Client: My target is a DUF6265 domain-containing protein from Sphingomonadaceae, and the site mixes greasy aromatic side chains with charged ones. How can a nanobody cover the first without stranding the second?

The target is: MKPVCLVMFLAALSSPPAMADETRVAPPGHVPPPAAIESLAWLAGHWEGTGIDGHAAIETYSPPLAGAIVGHFVQTDAQGAIAFSEFVHIVEADGSLVLRLKHFDAGLKGWEEKAEVQSFPLVAIADGAVYFDGLTMRRDGENGLVSAVVFRRGDGSTGELVFRYTKAGPTR

The starting nanobody is: QVQLQESGGGLVQAGGSLRLSCVASGRIPSSSRMVWFRQAPGKERKFVAAIFPGTTNYAESVKGRFTISRDNAKNTVHLQMNSLKPEDTAVYYCHSLNIKRKSEYWGKGTQVTVSS

The predicted pose of the binder on its target:
């Protein structure tokens, strides 16, 4: 089981060891570091790439406004239809940042209860990269974005799911 | 913790059929992605089929012959394997990925052997 990671259809053929190379997990007692939303202005835009099983995925983020970035993620299936989506807020909270999201099916029916959100407090921030607890977004060269989410296994080990994107062209 | 147990493997002649089952000891949320992988002797583990709410996906080598299905009431995923070929011989593993809870589980595998 250790060499298995849920990655793009090509990576699934190699089944590499489970490695959380992109993500950072907060240690117990972690205090999110000071940060302002403007540090993530580079996230703004439309990012296109591939995700689960090698099928198309996108992420889109607003510019910073009112202490927040608002965005969404879409995963497609083998038929090119929506498999699920996420609605995302990255907000300033308690002098730091937190990423919150909910999941939806193709009919916009939520997976979370009305008051339930998935929350990812900030662990670290660097030029062109943000590390939330188990969720990373970073630039990959001039025009690339990598997003990654940690996954826990039944044996206590961890792996991650990695999404790789290119920014949609400025010609539009 | 969820435990996955595969069953239904065995020896079958080419052209025959088998139905694999993967039963979970705990509840599998309907939002979980369930996958069958297989590993032939001396080869890397390969994707076979996946089922996720509203969608299925198949490796090209099994399209039209294999069907993945899910019975959420019984916490069970099935792989119906028809028109079996000797190259389908492998240990078949069940895999569960819960996107919401960010967790994954593997079964121990069941052997399928297709004789020519």
């Amino acid at each position: 089981m250790k060499p298995v990671c849920l990655v793009m259809f090509l990576a699934a053929l190699s089944s590499p060891p489970a490695m959380a190379d992109e993500t950072r997990v907060a240690p117990p007692g972690h205090v999110p570091p000071p940060a302002a939303i403007e540090s993530l202005a580079w996230l703004a835009g439309h990012w296109e790439g591939t995700g689960i099983d090698g099928h198309a995925a996108i992420e889109t983020y607003s510019p910073p406004l009112a202490g927040a970035i608002v965005g969404h993620f879409v995963q497609t299936d083998a038929q090119g239809a929506i498999a699920f989506s996420e609605f995302v807020h990255i907000v300033e909270a308690d002098g730091s940042l937190v990423l919150r999201l909910k999941h939806f099916d193709a009919g916009l029916k939520g997976w979370e209860e009305k008051a339930e959100v998935q929350s990812f407090p900030l662990v670290a921030i660097a030029d062109g990269a943000v590390y939330f607890d188990g969720l990373t977004m970073r630039r990959d060269g001039e025009n690339g974005l990598v997003s990654a989410v940690v996954f826990r296994r039944g044996d206590g080990s961890t792996g991650e799911l990695v999404f790789r994107y290119t920014k949609a062209g400025p010609t539009r | 913790q969820v435990q996955l147990q595969e069953s239904g493997g065995g020896l079958v002649q080419a052209g025959g059929s088998l139905r694999l089952s993967c039963v979970a000891s705990g509840r599998i949320p309907s939002s979980s992605r369930m996958v069958w992988f297989r590993q032939a002797p001396g080869k890397e583990r390969k994707f076979v089929a996946a089922i996720f709410p509203g969608t299925t996906n198949y490796a090209e080598s099994v399209k039209g012959r294999f069907t993945i299905s899910r019975d959420n009431a019984k916490n069970t995923v099935h792989l119906q394997m028809n028109s079996l070929k000797p190259e389908d011989t492998a240990v078949y593993y069940c895999h569960s990925l819960n996107i919401k809870r960010k967790s994954e589980y593997w079964g121990k595998g069941t052997q399928v052997t297709v004789s020519s």

Consultant: Burying nonpolar surface generally pays, while burying a charge costs unless it finds a partner. All structures here are modelled, and each effect comes from comparing predicted interfaces, with nothing measured. Every round builds on the best design so far, the reference. Numbering is sequential along each chain, without an antibody scheme.

Client: What does Lys102Arg in CDR3 do?

Consultant: Predicted binding is far stronger, and this becomes the reference. The starting nanobody has no reliable placement. Arg102 now hydrogen-bonds to the target's Gln118, lies against Phe120, Val149 and Phe151, and pairs backbones with Arg152. Its flat guanidinium group probably suits this aromatic, partly polar patch better than lysine's compact tip.

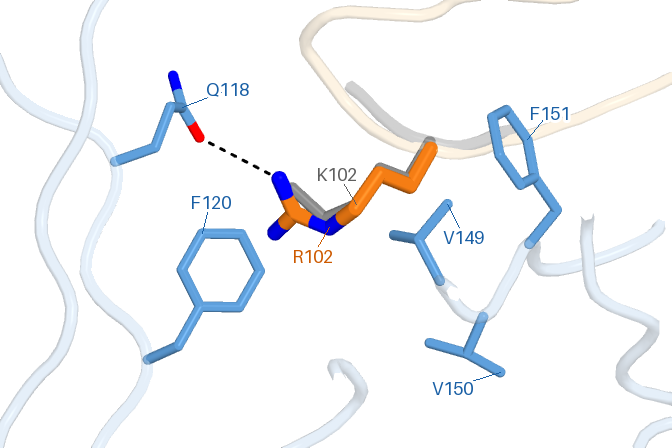
Lys102Arg, with the old side chain gray, the new one orange, and target residues including Gln118, Phe120 and Phe151 blue. Throughout, dashed lines are the polar contacts of just the one model drawn; a bond that most other predictions lack is treated as absent in the text.

Client: And Asn98Asp, also in CDR3?

Consultant: It is predicted to be helpful, so it stays. Either residue only grazes the target's Phe151, so contacts don't explain the gain.

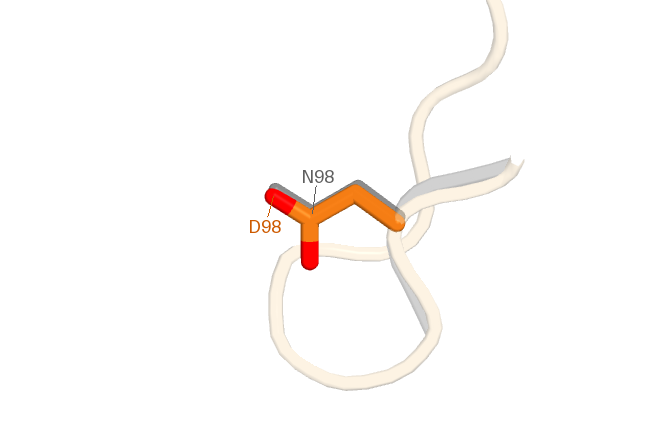
Asn98Asp, with no target residue near enough to draw.

Client: What about Leu97Phe/Ser103Val in the same loop?

Consultant: Predicted affinity rises, and both carry forward. Leu97 meets the target's Pro17 and Phe151, whereas Phe97 meets Phe151 and Leu161. Val103 rests against the target's Arg152, which serine only brushes. Fuller nonpolar packing may be the reason, though the credit can't be divided.

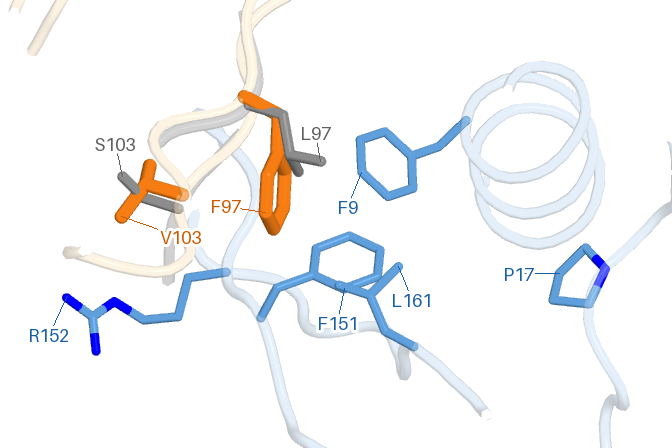
Leu97Phe/Ser103Val, with target residues including Phe151, Arg152 and Leu161.

Client: How does Lys100Arg/Arg102Tyr in CDR3 fare?

Consultant: It ranks worse, and the reference stands. Arg100 keeps lysine's salt bridge to the target's Glu116 and its packing on Trp111 and Glu112, but loses the hydrogen bond to Trp111's backbone, while its own backbone bonds to Gln118. Tyr102 still covers the aromatic patch, but hydrogen-bonds to the target's His103 instead of Gln118. Either rearrangement could be costly.

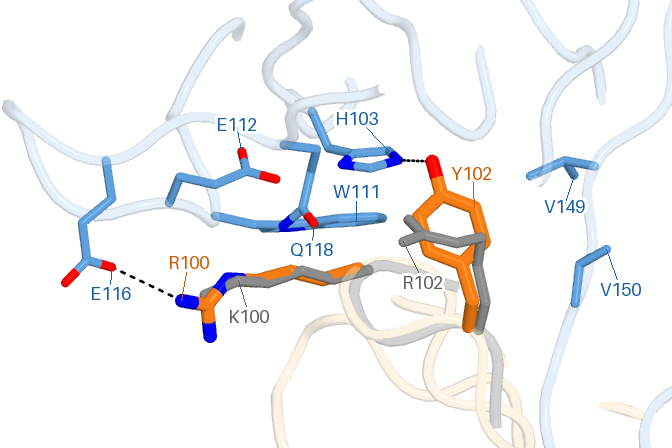
Lys100Arg/Arg102Tyr, with target residues including His103, Trp111, Glu116 and Gln118.

Client: And Phe52Tyr/Tyr105Gly, in CDR2 and CDR3?

Consultant: Predicted binding is weaker, so neither is kept. Tyr52 retains the target's Ala83 and Phe84 but loses Trp111, and Gly105 gives up tyrosine's contact with the target's Gly154. Arg102 also loses its bond to Gln118. New packing by the binder's Pro53 and Thr55 apparently doesn't compensate.

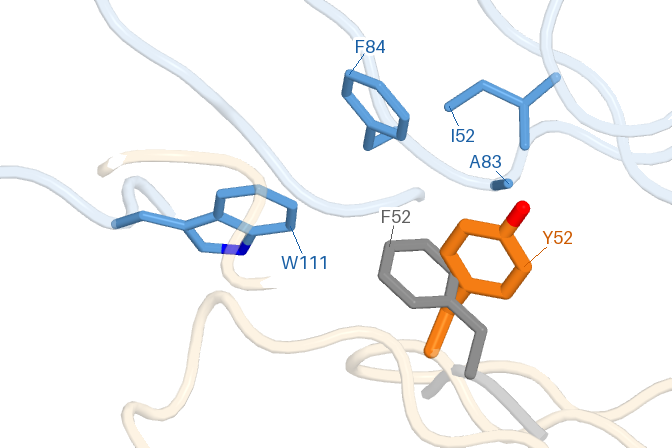
Phe52Tyr, with the target's Ile52, Ala83, Phe84 and Trp111.

Client: What happens with Pro53Ile/Phe97Leu, in those same loops?

Consultant: Predicted binding is essentially unchanged, and the reference stays. Ile53 reaches the target's Ala83 and Phe84, where proline has no lasting contact, and Leu97 adds Pro17 to Phe151 and Leu161. The nanobody shifts and gains contacts around the target's Leu13 to Pro16, but its Phe52 leaves Ala83 and Trp111, and its Glu104 leaves Phe151. Gains and losses seem to cancel.

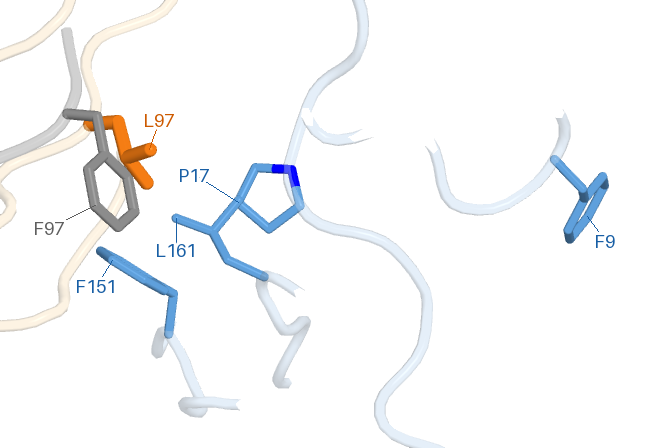
Phe97Leu, with the target's Phe9, Pro17, Phe151 and Leu161.

Client: How about Asn57Ile in CDR2?

Consultant: Predicted affinity falls sharply, so it is dropped. Asn57 lies against the target's Ala78, while Ile57 meets Asp53 and His55. The binder moves, and its Phe52 loses the target's Trp111. That repositioning may matter more than isoleucine's own chemistry.

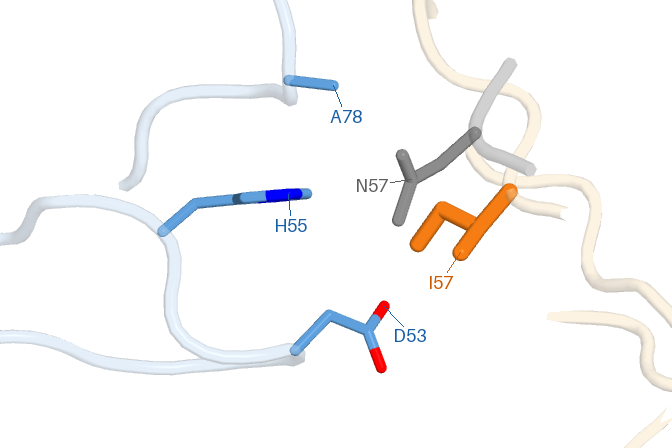
Asn57Ile, with the target's Asp53, His55 and Ala78.

Client: What does Arg102Trp do in CDR3?

Consultant: It is predicted to be very harmful and is discarded. Arginine's packing and its bond to the target's Gln118 give way to a complex with no dependable placement. A flat group alone seems insufficient; arginine's flexible reach and polar tip may both be needed.

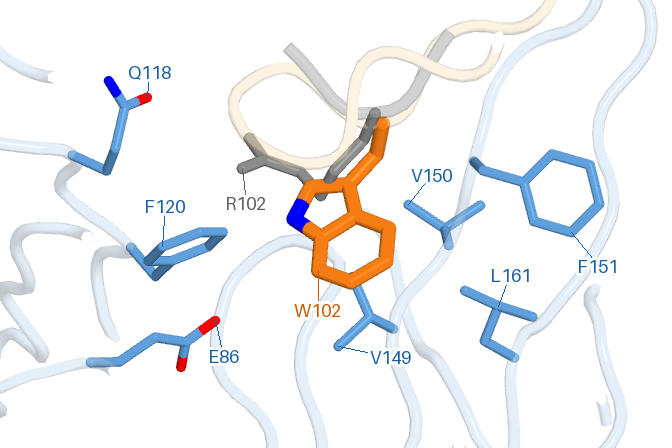
Arg102Trp, with target residues including Gln118, Phe120 and Phe151.

Client: And Ile99Pro in that loop?

Consultant: This ranks far worse, leaving the reference in place. Ile99 spans the target's Phe84 and Trp111, but proline reaches only Trp111. The binder shifts, although its Lys100 gains a backbone bond to the target's Gln118. Proline probably both covers less and constrains the loop.

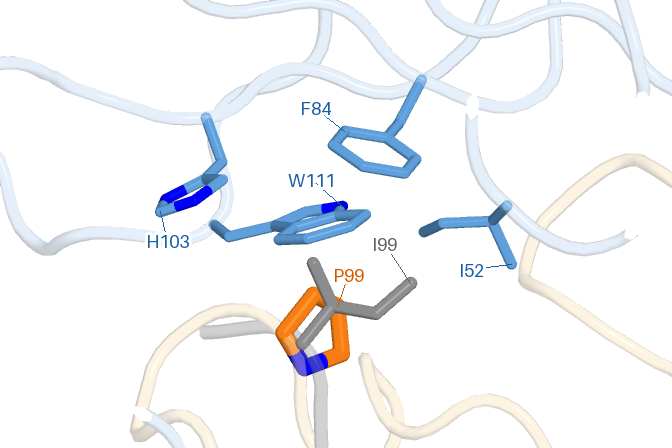
Ile99Pro, with the target's Ile52, Phe84, His103 and Trp111.

Client: What about Arg33Lys in CDR1?

Consultant: It is predicted to be harmless, but brings no gain and isn't adopted. Both residues form a salt bridge with the target's Asp53, despite a shift in the binder's position. Either positive side chain appears to serve.

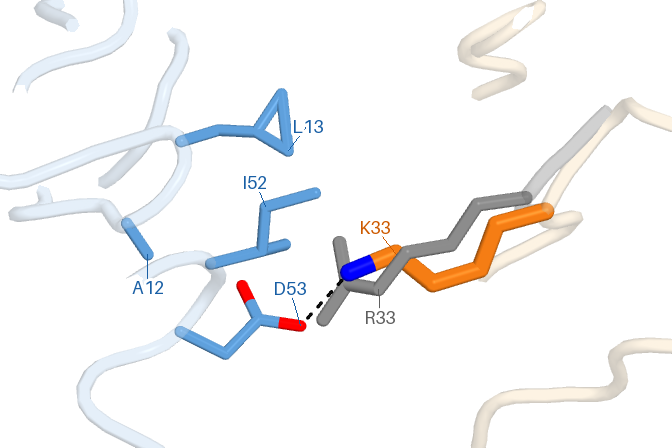
Arg33Lys, with the target's Ala12, Leu13, Ile52 and Asp53.

Client: How does Thr55His/Arg102Ile, in CDR2 and CDR3, compare?

Consultant: Predicted binding is greatly reduced, and both are dropped. Thr55 hydrogen-bonds to the target's Asp77; histidine instead bonds to Ile82's backbone and touches Ala83. Ile102 keeps the nonpolar packing and backbone pairing, but its side chain cannot hydrogen-bond to the target's Gln118. The binder moves, and its Lys100 loses the bond to Trp111. Lost polar anchors are a plausible cause, though neither substitution is isolated.

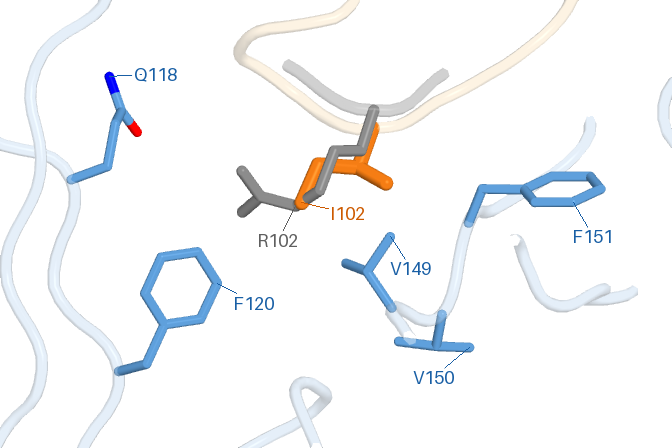
Arg102Ile, with target residues including Gln118, Phe120 and Phe151.

Client: And Asn57Phe/Lys100Asn, again in CDR2 and CDR3?

Consultant: The pair ranks far worse and is set aside. No trustworthy placement remains. Short, neutral Asn100 cannot reproduce lysine's salt bridge with the target's Glu116, but bulky Phe57, replacing a residue beside the target's Ala78, could also be responsible.

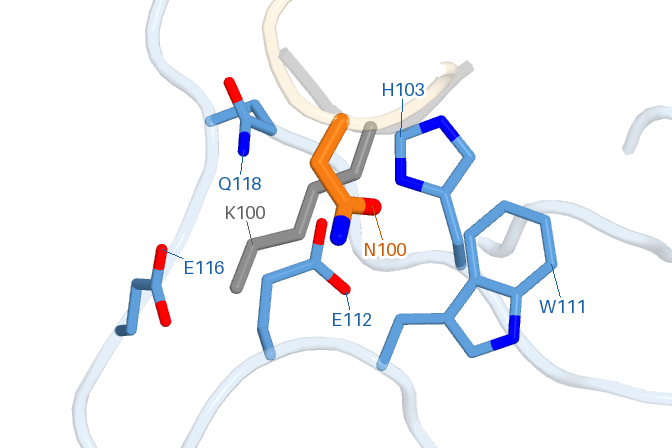
Lys100Asn, with the variant laid onto the earlier design's pose, near target residues including Trp111, Glu112 and Glu116.

Client: What comes of Pro53Ala/Val103Ile in those loops?

Consultant: Predicted binding is improved, making this the reference. Ala53 lightly touches the target's Ala83, where proline has no persistent contact, and Ile103 packs against Arg152 as valine does. The binder also shifts. A freer CDR2 or a fuller side chain might help, but these contacts don't settle it.

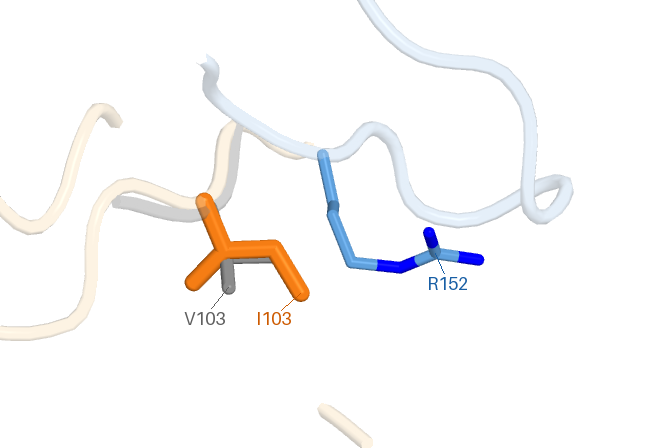
Val103Ile, with the target's Arg152.

Client: And Asn57Ile/Ile99Val, in CDR2 and CDR3?

Consultant: Predicted affinity holds about level, so the reference stays. Asn57 now only skims the target's Asp53 and His55, and isoleucine packs against Asp53. Val99 preserves both Phe84 and Trp111, and the binder's Ala53 settles against the target's Ala83. The earlier penalty for Ile57 therefore seems to depend on context, whether the new reference or the accompanying valine.

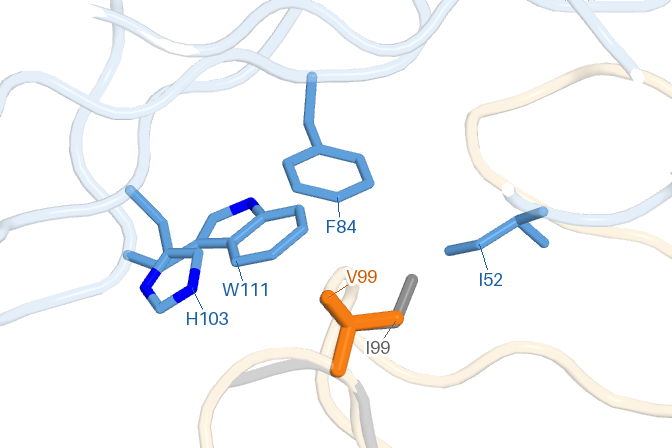
Ile99Val, with the target's Ile52, Phe84, His103 and Trp111.

Client: What about Thr56Ala in CDR2?

Consultant: It ranks about the same and isn't carried forward. Neither residue keeps any contact with the target, which probably explains the indifference.

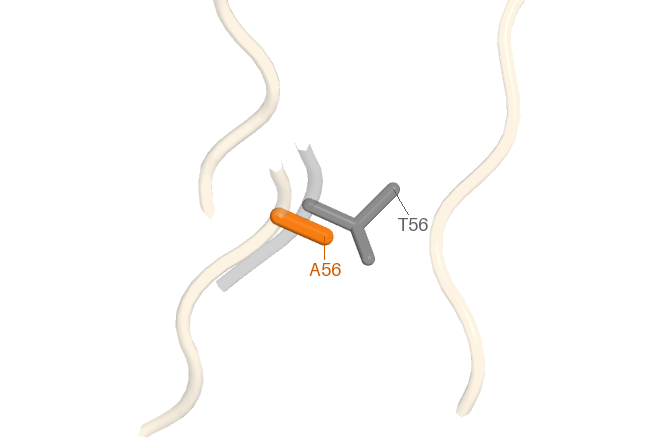
Thr56Ala, with no target residue close enough to show.

Client: How does Phe97Leu/Lys100Phe in CDR3 do?

Consultant: Predicted binding is much weaker, and the reference holds. Leu97 keeps the target's Phe151 and Leu161. Phe100 still packs on Trp111 and Glu112, but loses the Glu116 salt bridge and the bond to Trp111's backbone. The binder shifts, and its Phe52, Ile103 and Glu104 each lose a packing contact. Since Leu97 appears earlier in a neutral pair, losing lysine is the likelier cause.

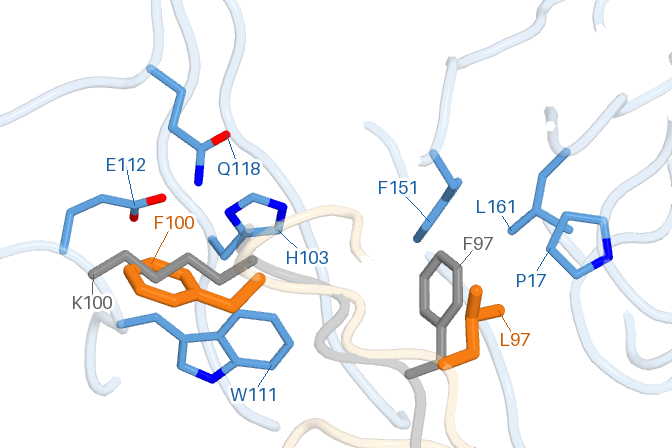
Phe97Leu/Lys100Phe, with target residues including Trp111, Glu112, Phe151 and Leu161.

Client: Which design is best overall?

Consultant: The one carrying Pro53Ala/Leu97Phe/Asn98Asp/Lys102Arg/Ser103Ile. It ranks far better than the start, and its predicted interface is confident.

Its sequence is: QVQLQESGGGLVQAGGSLRLSCVASGRIPSSSRMVWFRQAPGKERKFVAAIFAGTTNYAESVKGRFTISRDNAKNTVHLQMNSLKPEDTAVYYCHSFDIKRRIEYWGKGTQVTVSS

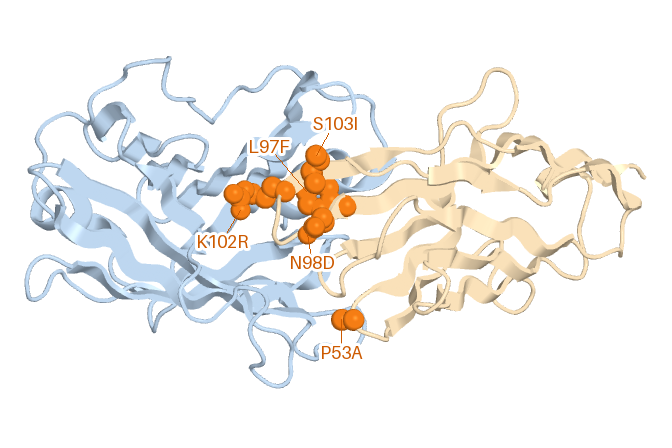
The final complex, with the target pale blue, the binder pale orange, and side chains that differ from the start as orange spheres.

Client: So what does this target want from a binder?

Consultant: The predictions favor an interface led by CDR3, combining nonpolar packing with polar anchors. Arginine at binder position 102 is the clearest preference, covering the target's Phe120, Val149 and Phe151 while bonding to Gln118. Lysine at 100 appears to suit the target's Trp111 and Glu116 together, although its replacements all come in pairs. The binder's Arg102 and Glu104 pair backbones with the target's Arg152, and Glu104, never varied, also forms a salt bridge with Arg153.

Around these, the predictions favor nonpolar binder residues: phenylalanine at 52 and isoleucine or valine at 99 against the target's Phe84 and Trp111, phenylalanine or perhaps leucine at 97 against Phe151 and Leu161, and isoleucine at 103 against Arg152. They also favor aspartate at 98 and accept either arginine or lysine at 33, opposite the target's Asp53. They argue against proline at 99 and against trading the long positive side chains at 100 and 102 for aromatic or shorter ones. Substitutions at 57 call for caution, because their predicted effect depends on the rest of the design.